Side-chain swaps in an antibody Fv directed at a KEOPS complex subunit

The target was a KEOPS complex subunit from the TACK group: MRIEAEITLTCDNEKEAEAISMAVSPDNLVTPKELIIETRIMDSNVITLIEYQGEKIATFISTMDDLLDCISTAERAISVINKSMHF

The starting Fv, numbered sequentially along its heavy (HC) and light (LC) chains, was: VH: QVQLQQSGSEMARPGASVKLPCKASGDTINNFRLHWVKQRHGHGPEWIGNIITLSGSANYAEKFKNKVTLTVDRSSRTVYMHLSRLTSEDSAVYYCTRTDLFEKKSYWGQGTSLTVSS VL: DILMTQTPLSLPVSLGDQASISCRSSQNLEDDFGIIYLEWYLQRPGQSPKLLIYKVSNRASGVPDRFSGSGSGTDFTLKISRVEAEDLGIYYCFQDANTPPTFGGGTKLEIK

Computed backbone of the complex, before any changes:
């Protein structure tokens, strides 16, 4: 079974995009053996492409959930820092 | 730019084993599928198998399962294709290749010409 | 294994001609999601293969728009609208829908 996915996140600026891109880097993730993940920044967008070749759709779904959790955590950390600097 | 470096020529005798390198350079991406393709002179290419470089997980065509083993040395960014029990049927050009998901571009090594003869 | 049959085996042309190359698979290549993983490659003399078309009809990066692909089910076609000298070589179709992925036997595009 082959599954391809794209996740695009529009950020406020390139610094935020860079931080999120690092959070979803394959080097910082525990990725299943059947998955290839590539991430790029285009302007202020973080684009992640995923290719899965395996037999278990649950493996693909759990990886998507992990990626979204990493993105959410990175967004919250950036938001806290920005609020502190404005005050 | 991504480059896949292979040895140019290899010679071996029947019954021996050989280890063909494919060294990746030109980017910092550590996790990709690297495929191997055999092409005998005057014939179309044949897919041998692939390896995911981060995990070392390999898949093989049934035809090559008892002939080929793929390994990765992450420190040198080199994938090795091990060919065993060589015969004249193993004489071919062997390519390594990977695909870039974003640009929809394939990167190919220049090929290794393996000659198996007495 | 899926057999990929190309016709013709040799296609003599003059520069500027339109060329058409056919590929037939031994079984339907459409997956459960409606995607067809069929590719076309060009191998020029003494070179490694170069990707031209992916997913039936999408040109790879840097491939001129004189190359077009079409087809569905088991029948696929590569067209070259105006053959140039750099287009000469052997063309291969390739399926990556089923393991093992397989190439066609090739079509040699050559000068009359």
């Amino acid at each position: 079974m082959r599954i391809e996915a794209e996740i695009t996140l529009t950020c406020d600026n390139e610094k935020e995009a860079e931080a999120i891109s690092m959070a979803v880097s394959p080097d910082n993730l525990v990725t299943p053996k059947e998955l290839i993940i590539e991430t790029r920044i285009m302007d202020s967008n973080v684009i992640t492409l995923i290719e899965y070749q395996g037999e278990k759709i649950a493996t693909f779904i759990s990886t998507m959930d992990d990626l979204l959790d990493c993105i959410s955590t990175a967004e919250r950390a950036i938001s806290v820092i920005n609020k502190s600097m404005h005050f | 730019q991504v480059q896949l470096q292979q040895s140019g020529s290899e010679m071996a005798r029947p019954g021996a084993s050989v280890k063909l390198p494919c060294k990746a350079s030109g980017d910092t991406i550590n996790n990709f599928r690297l495929h191997w393709v055999k092409q005998r002179h005057g014939h179309g290419p044949e897919w041998i198998g692939n390896i995911i470089t981060l995990s070392g997980s390999a898949n093989y065509a049934e035809k090559f399962k008892n002939k080929v083993t793929l390994t990765v040395d992450r420190s040198s960014r080199t994938v090795y294709m091990h060919l065993s029990r060589l015969t004249s049927e193993d004489s071919a050009v062997y390519y390594c290749t990977r695909t870039d998901l974003f640009e929809k571009k394939s990167y190919w090594g220049q090929g290794t010409s393996l000659t198996v003869s007495s | 294994d899926i057999l990929m049959t190309q016709t013709p085996l040799s296609l003599p042309v003059s520069l500027g001609d339109q060329a058409s190359i056919s590929c037939r698979s031994s079984q339907n290549l459409e997956d459960d999601f409606g995607i067809i993983y069929l590719e076309w490659y060009l191998q020029r003399p003494g070179q490694s293969p170069k990707l031209l078309i992916y997913k039936v009809s999408n040109r790879a990066s840097g491939v001129p728009d004189r190359f077009s692909g079409s087809g569905s089910g088991t029948d696929f076609t590569l067209k070259i609208s105006r053959v140039e000298a750099e287009d000469l070589g052997i063309y291969y179709c390739f399926q990556d829908a089923n393991t093992p992925p397989t190439f066609g036997g090739g079509t040699k595009l050559e000068i009359k």

All structures were generated computationally, and effects on binding were predicted from them rather than measured.

Relative to the starting design, HC R33→Y + L101→N + F102→Y + E103→D was predicted to bind far worse. This first trial gave no reliable model of the complex. Originally, HC R33 and E103 had formed salt bridges with target E51 and R40, respectively, while HC L101 and F102 covered the strand surface around target L49. Removing a charge and making that cover more polar may both have been costly.

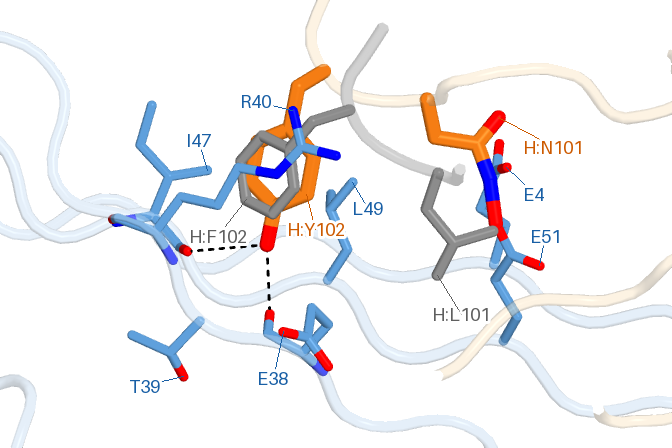
HC F102→Y + L101→N beside target E38, R40, L49 and E51, with old side chains gray, new ones orange and target residues blue. Here and below, any dashes link polar atoms that lie close in one sampled model; the description keeps to bonds found in a majority of the models.

LC D31→N + I35→T + A97→V was expected to raise affinity for the target. LC D31 had only grazed target R2, whereas the asparagine hydrogen-bonded to its backbone and rested against target M1. LC V97 added a backbone-to-backbone hydrogen bond with target R2, and LC T35 made no steady contact. Nearby, LC F33 reached target I57 and LC Y37 bonded to the backbone of target E4. A closer fit along the target's first strand probably explained the gain, and this design became the current lead.

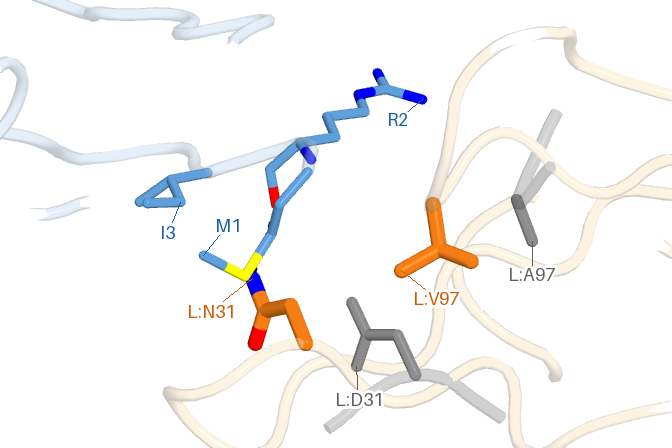
LC D31→N + A97→V with target M1, R2 and I3.

The predicted effect of HC I29→M + I52→V + L101→M + LC V97→F on binding was neutral. The smaller HC V52 kept target I36 but lost K33, HC M101 lost target E51, and HC M29 stayed out of contact. LC F97 preserved the backbone bond to target R2 while adding contacts with target M1 and Q53. Gains and losses seemingly cancelled, and the swaps were not kept.

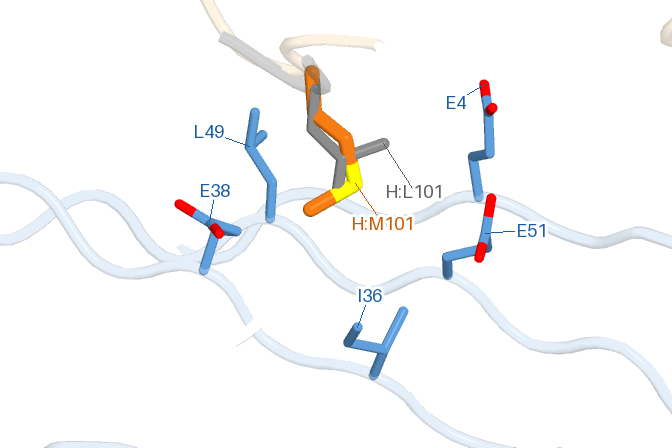
HC L101→M with target E38, L49 and E51.

With HC F102→Y + LC N31→Y + Y37→D, predicted affinity fell steeply, and the binder could not be placed with confidence. LC N31 had bonded to the backbone of target R2, and LC Y37 had lain against target R2 and E4, hydrogen-bonding to the latter. Aspartate would remove that ring and set a negative charge near the glutamate, a plausible but unisolated cause.

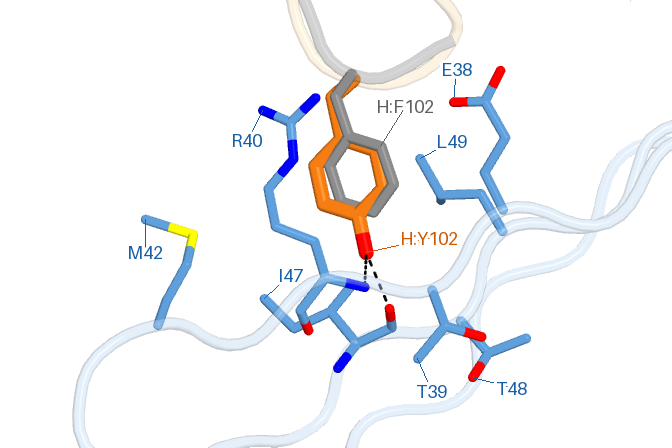
HC F102→Y with target E38, R40, I47 and L49.

For HC I52→Y + F102→L + LC D96→E, the prediction was weaker binding. HC Y52 added contact with target E34, but HC L102 gave up target E38, T39 and I47 while picking up M42. LC E96 retained the salt bridge to target R2 and lost the hydrogen bond to target Q53. Leucine may have covered the strands less well than a flat ring, and the longer acid may have fitted its site less precisely.

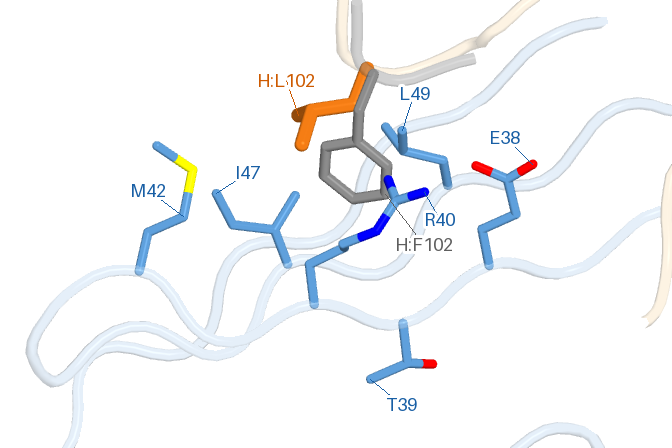
HC F102→L with target R40, M42, I47 and L49.

Compared with the current lead, HC R33→Y + LC P101→S was predicted to bind better. The tyrosine surrendered the salt bridge to target E51 but packed against that residue, kept the bond to the backbone of target E34 and added one to the backbone of Q53. LC S101 only brushed target Q53, to which HC N50 now hydrogen-bonded. A ring bearing a hydroxyl apparently suited this site, which suggests that its companion swaps had caused the loss in the first trial. Both swaps were carried forward.

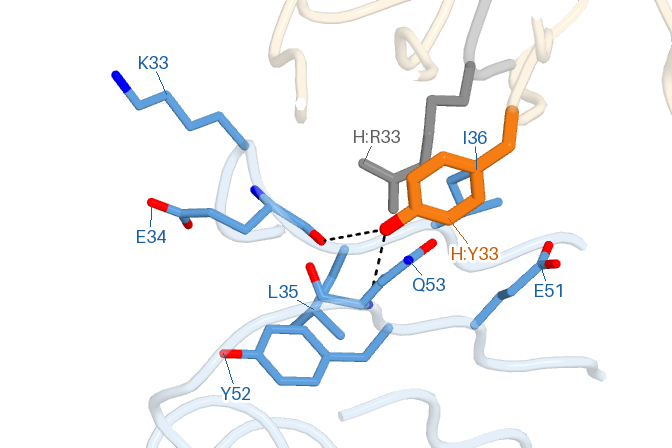
HC R33→Y with target E34, I36, E51 and Q53.

HC N50→D + I52→V + F102→Y was expected to leave affinity about intact. HC D50 lost the hydrogen bond to target Q53, HC V52 lost target E34, and HC Y102 held only target R40, I47 and L49. HC S57 regained target K33, but the contacts did not readily explain why the losses cost so little. The current lead stood.

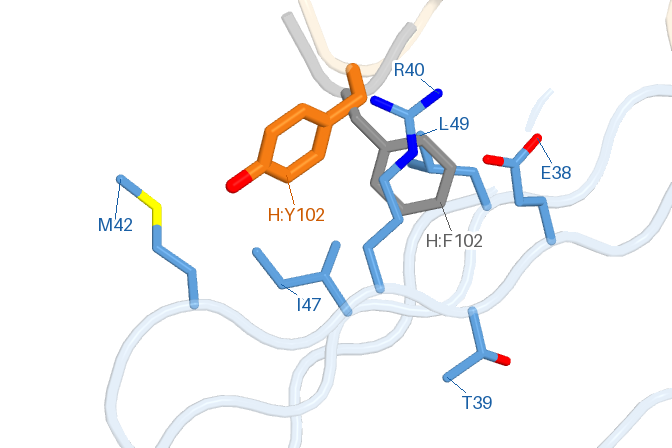
HC F102→Y with target R40, I47 and L49.

The computed effect of HC S55→V + S57→R + LC T35→M + N98→T was strongly detrimental. In the current lead, HC S55 and LC T35 hydrogen-bonded to the backbones of target K33 and F87, respectively, and their nonpolar replacements lost both bonds. LC T98 made no steady contact. HC R57 formed a salt bridge with target E34, but this apparently could not compensate for the loss of the small polar side chains.

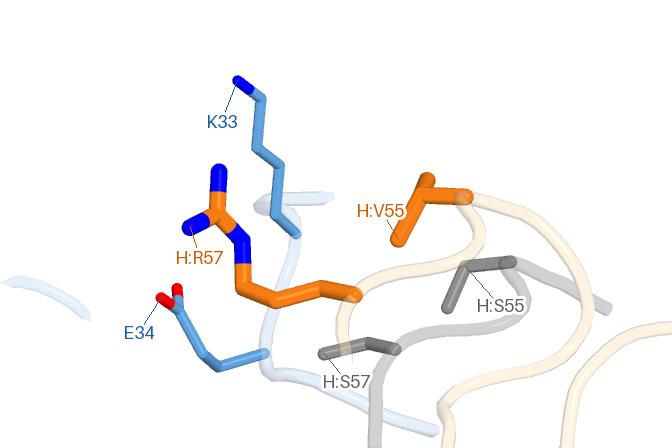
HC S57→R + S55→V with target K33 and E34.

When the binder was modified by HC F32→L + S55→P + L101→Y, its predicted affinity dropped sharply. HC L32 remained at the margin of the interface, and HC P55 lost the bond to the backbone of target K33. HC Y101 reached further than leucine, hydrogen-bonding to target R2, yet HC Y33 and LC T99 lost their bonds to target Q53, as did LC T35 to target F87. The bulkier ring or the rigid proline may have displaced neighboring loops.

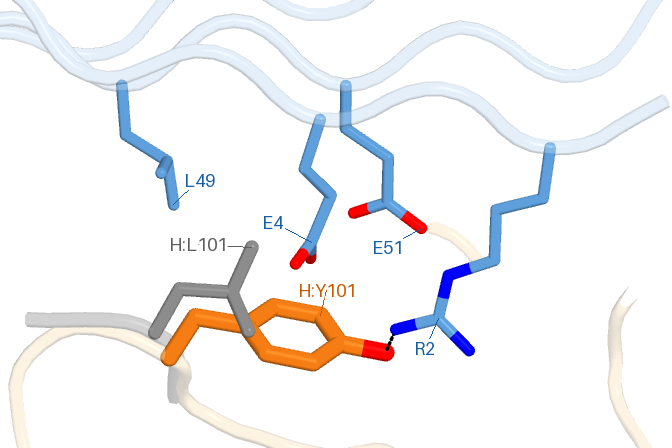
HC L101→Y with target R2, E4, L49 and E51.

The call on HC S57→K + F102→Y was worse predicted binding. HC Y102 kept most of the phenylalanine's packing and added hydrogen bonds to the backbones of target E38 and I47, so the contacts alone did not explain the decline. HC K57 lay against target K33, where like charges may have been unfavorable.

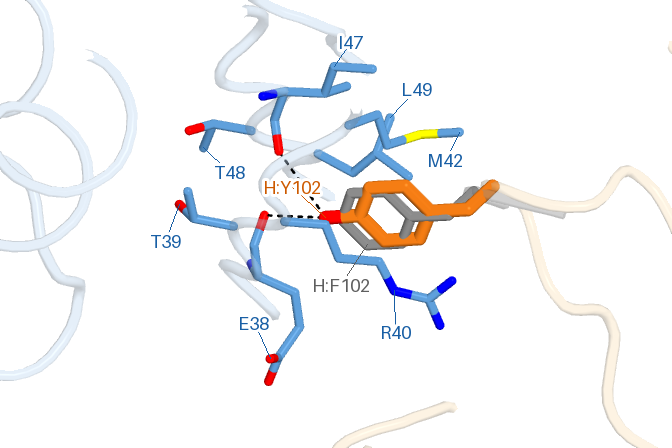
HC F102→Y with target E38, R40, I47 and L49.

Relative to the current lead, HC N31→F + F102→M + LC Y37→D was computed to bind far worse, and no dependable complex emerged. HC N31 had rested on target I36, HC F102 on the patch around target I47, and LC Y37 on target R2 and E4. Aspartate at LC 37 had again accompanied a large loss, strengthening the suspicion that an acid was ill suited beside target E4.

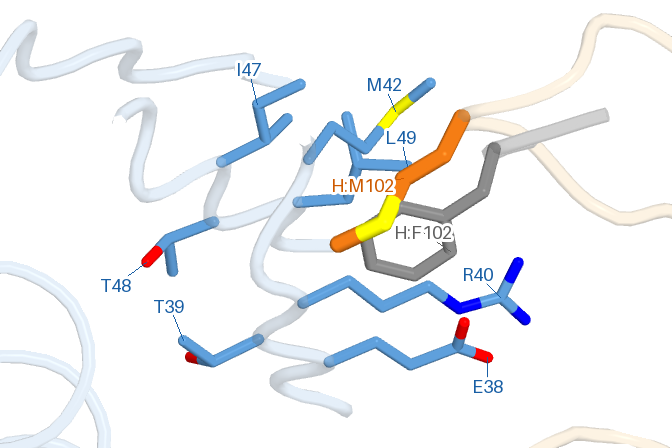
HC F102→M with target E38, R40, I47 and L49.

HC F102→S + LC D32→N + F33→R was expected to lower affinity greatly. Its binding geometry was uncertain, leaving only the old contacts to interpret. LC F33 had nestled among target I3, I57, F60 and F87, with LC D32 alongside on target M1 and I57. Arginine would bring charge into that hydrophobic cluster, while serine at HC 102 would uncover target I47 and L49. Losing either ring could have been responsible.

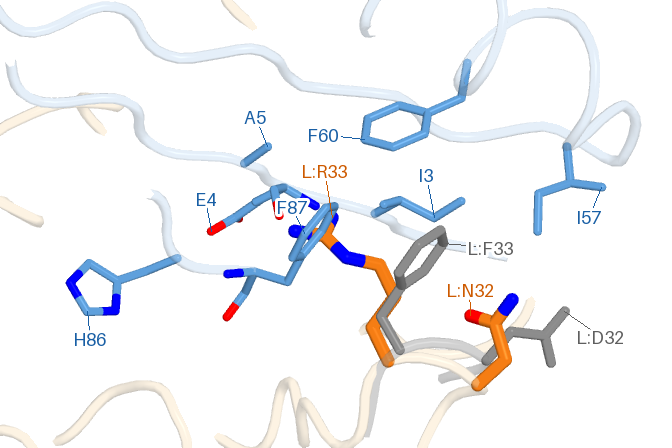
LC F33→R + D32→N, laid onto the earlier design's pose, with target I3, I57, F60 and F87.

The modelled effect of HC F32→Y + Y33→R + K104→Q on binding was detrimental. Restoring HC R33 recovered the salt bridge to target E51 but sacrificed the tyrosine's packing and its bond to the backbone of target Q53. HC Q104 lost a salt bridge with target E6, and HC Y32 merely skimmed target I36. The result agreed with a preference for tyrosine at HC 33, although losing the lysine may also have mattered.

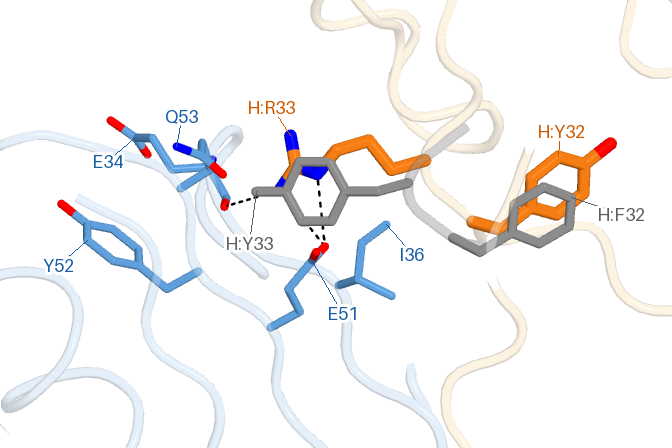
HC Y33→R + F32→Y with target E34, I36, E51 and Q53.

With HC S55→D + F102→D + LC E39→Q + V97→Y, predicted affinity fell a long way, and the new contacts could not be assigned reliably. Aspartate at HC 102 would put a charge on a largely nonpolar patch next to target E38, making it a likely contributor. The swaps at HC 55 and LC 97 also put backbone bonds to target K33 and R2 at risk, whereas LC E39 had scarcely reached the target.

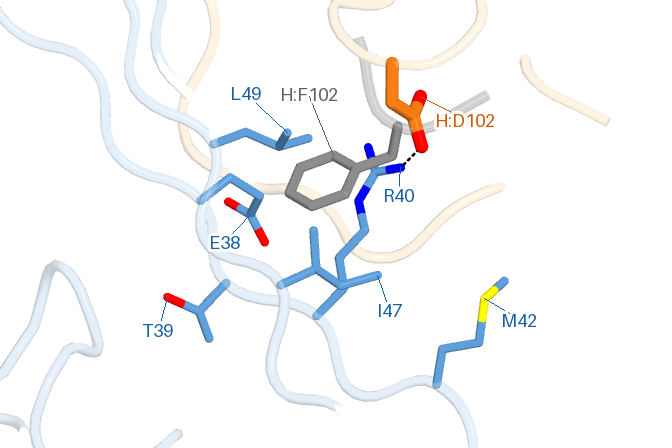
HC F102→D with target E38, R40, I47 and L49.

For HC F102→M + LC N98→L, the prediction was no real difference. Methionine retained target R40, I47 and L49 while losing E38 and T39, and LC L98 settled against target M1, which the asparagine had only grazed. A flexible hydrophobic residue thus seemed tolerable at HC 102, pointing to the other swaps in the earlier methionine trial. The current lead was retained.

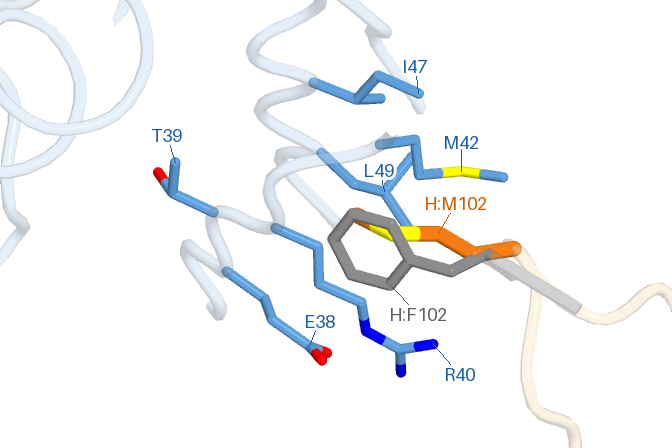
HC F102→M with target R40, I47 and L49.

Against the current lead, HC F32→Y + T99→F + LC D32→P + N98→Y was predicted to bind better, and the swaps were adopted. LC Y98 packed against target M1, while LC P32 kept the aspartate's contacts with target M1 and I57, and LC E39 gained a salt bridge to target R2. LC N31 lost target M1, and LC T99 its bond to target Q53. Uncharged rings may have better suited the nonpolar surface around target M1. HC Y32 and F99 made little or no contact, though indirect effects could not be excluded.

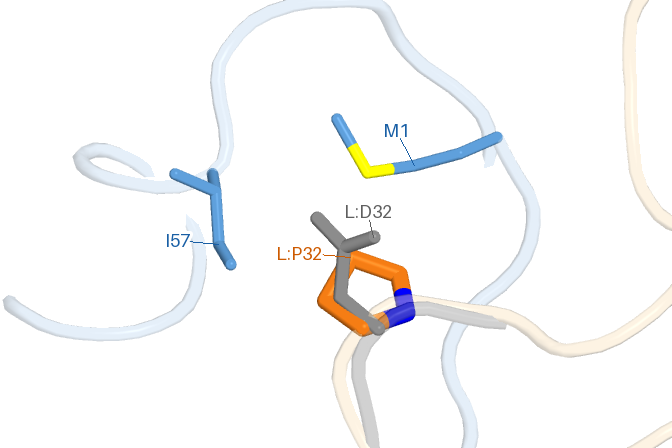
LC D32→P with target M1 and I57.

This last design was the best overall, with a confidently modelled interface and far better predicted binding than the start. It carried HC F32→Y + R33→Y + T99→F and LC D31→N + D32→P + I35→T + A97→V + N98→Y + P101→S.

Its sequence was: VH: QVQLQQSGSEMARPGASVKLPCKASGDTINNYYLHWVKQRHGHGPEWIGNIITLSGSANYAEKFKNKVTLTVDRSSRTVYMHLSRLTSEDSAVYYCTRFDLFEKKSYWGQGTSLTVSS VL: DILMTQTPLSLPVSLGDQASISCRSSQNLENPFGTIYLEWYLQRPGQSPKLLIYKVSNRASGVPDRFSGSGSGTDFTLKISRVEAEDLGIYYCFQDVYTPSTFGGGTKLEIK

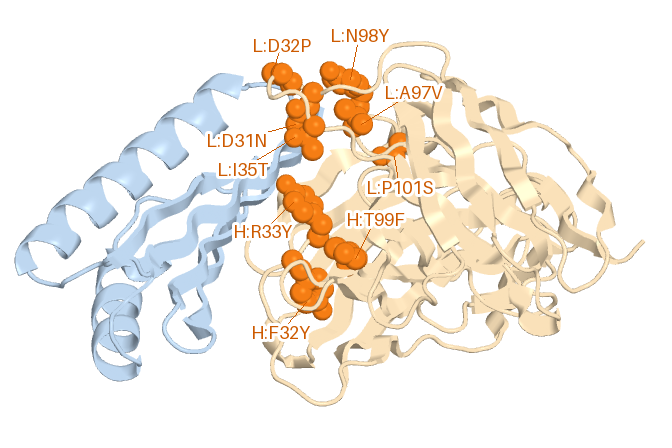
The final complex, with the target pale blue, the binder pale orange and side chains that differ from the start as orange spheres.

Because swaps always came in groups, the preferences at single positions remained inferences. On the heavy chain, the predictions favored tyrosine at HC 33 against target I36, E51 and Q53, a small hydrogen-bonding serine at HC 55 by target K33, and leucine at HC 101. HC 102 called for a large hydrophobic side chain over target R40, I47 and L49, where phenylalanine was never bettered and methionine or tyrosine was sometimes tolerated.

On the light chain, they favored aromatic residues at LC 33 for the cluster around target F60 and at LC 37 along target R2 to E4. They also favored backbone bonds to target R2 from LC N31 and V97, acids at LC 39 and 96 for its charge, and proline and tyrosine at LC 32 and 98 around target M1. They argued against an acid at LC 37, charge at LC 33, small polar residues at HC 102, and trading hydrogen bonds to the target's backbone for extra bulk or a new salt bridge.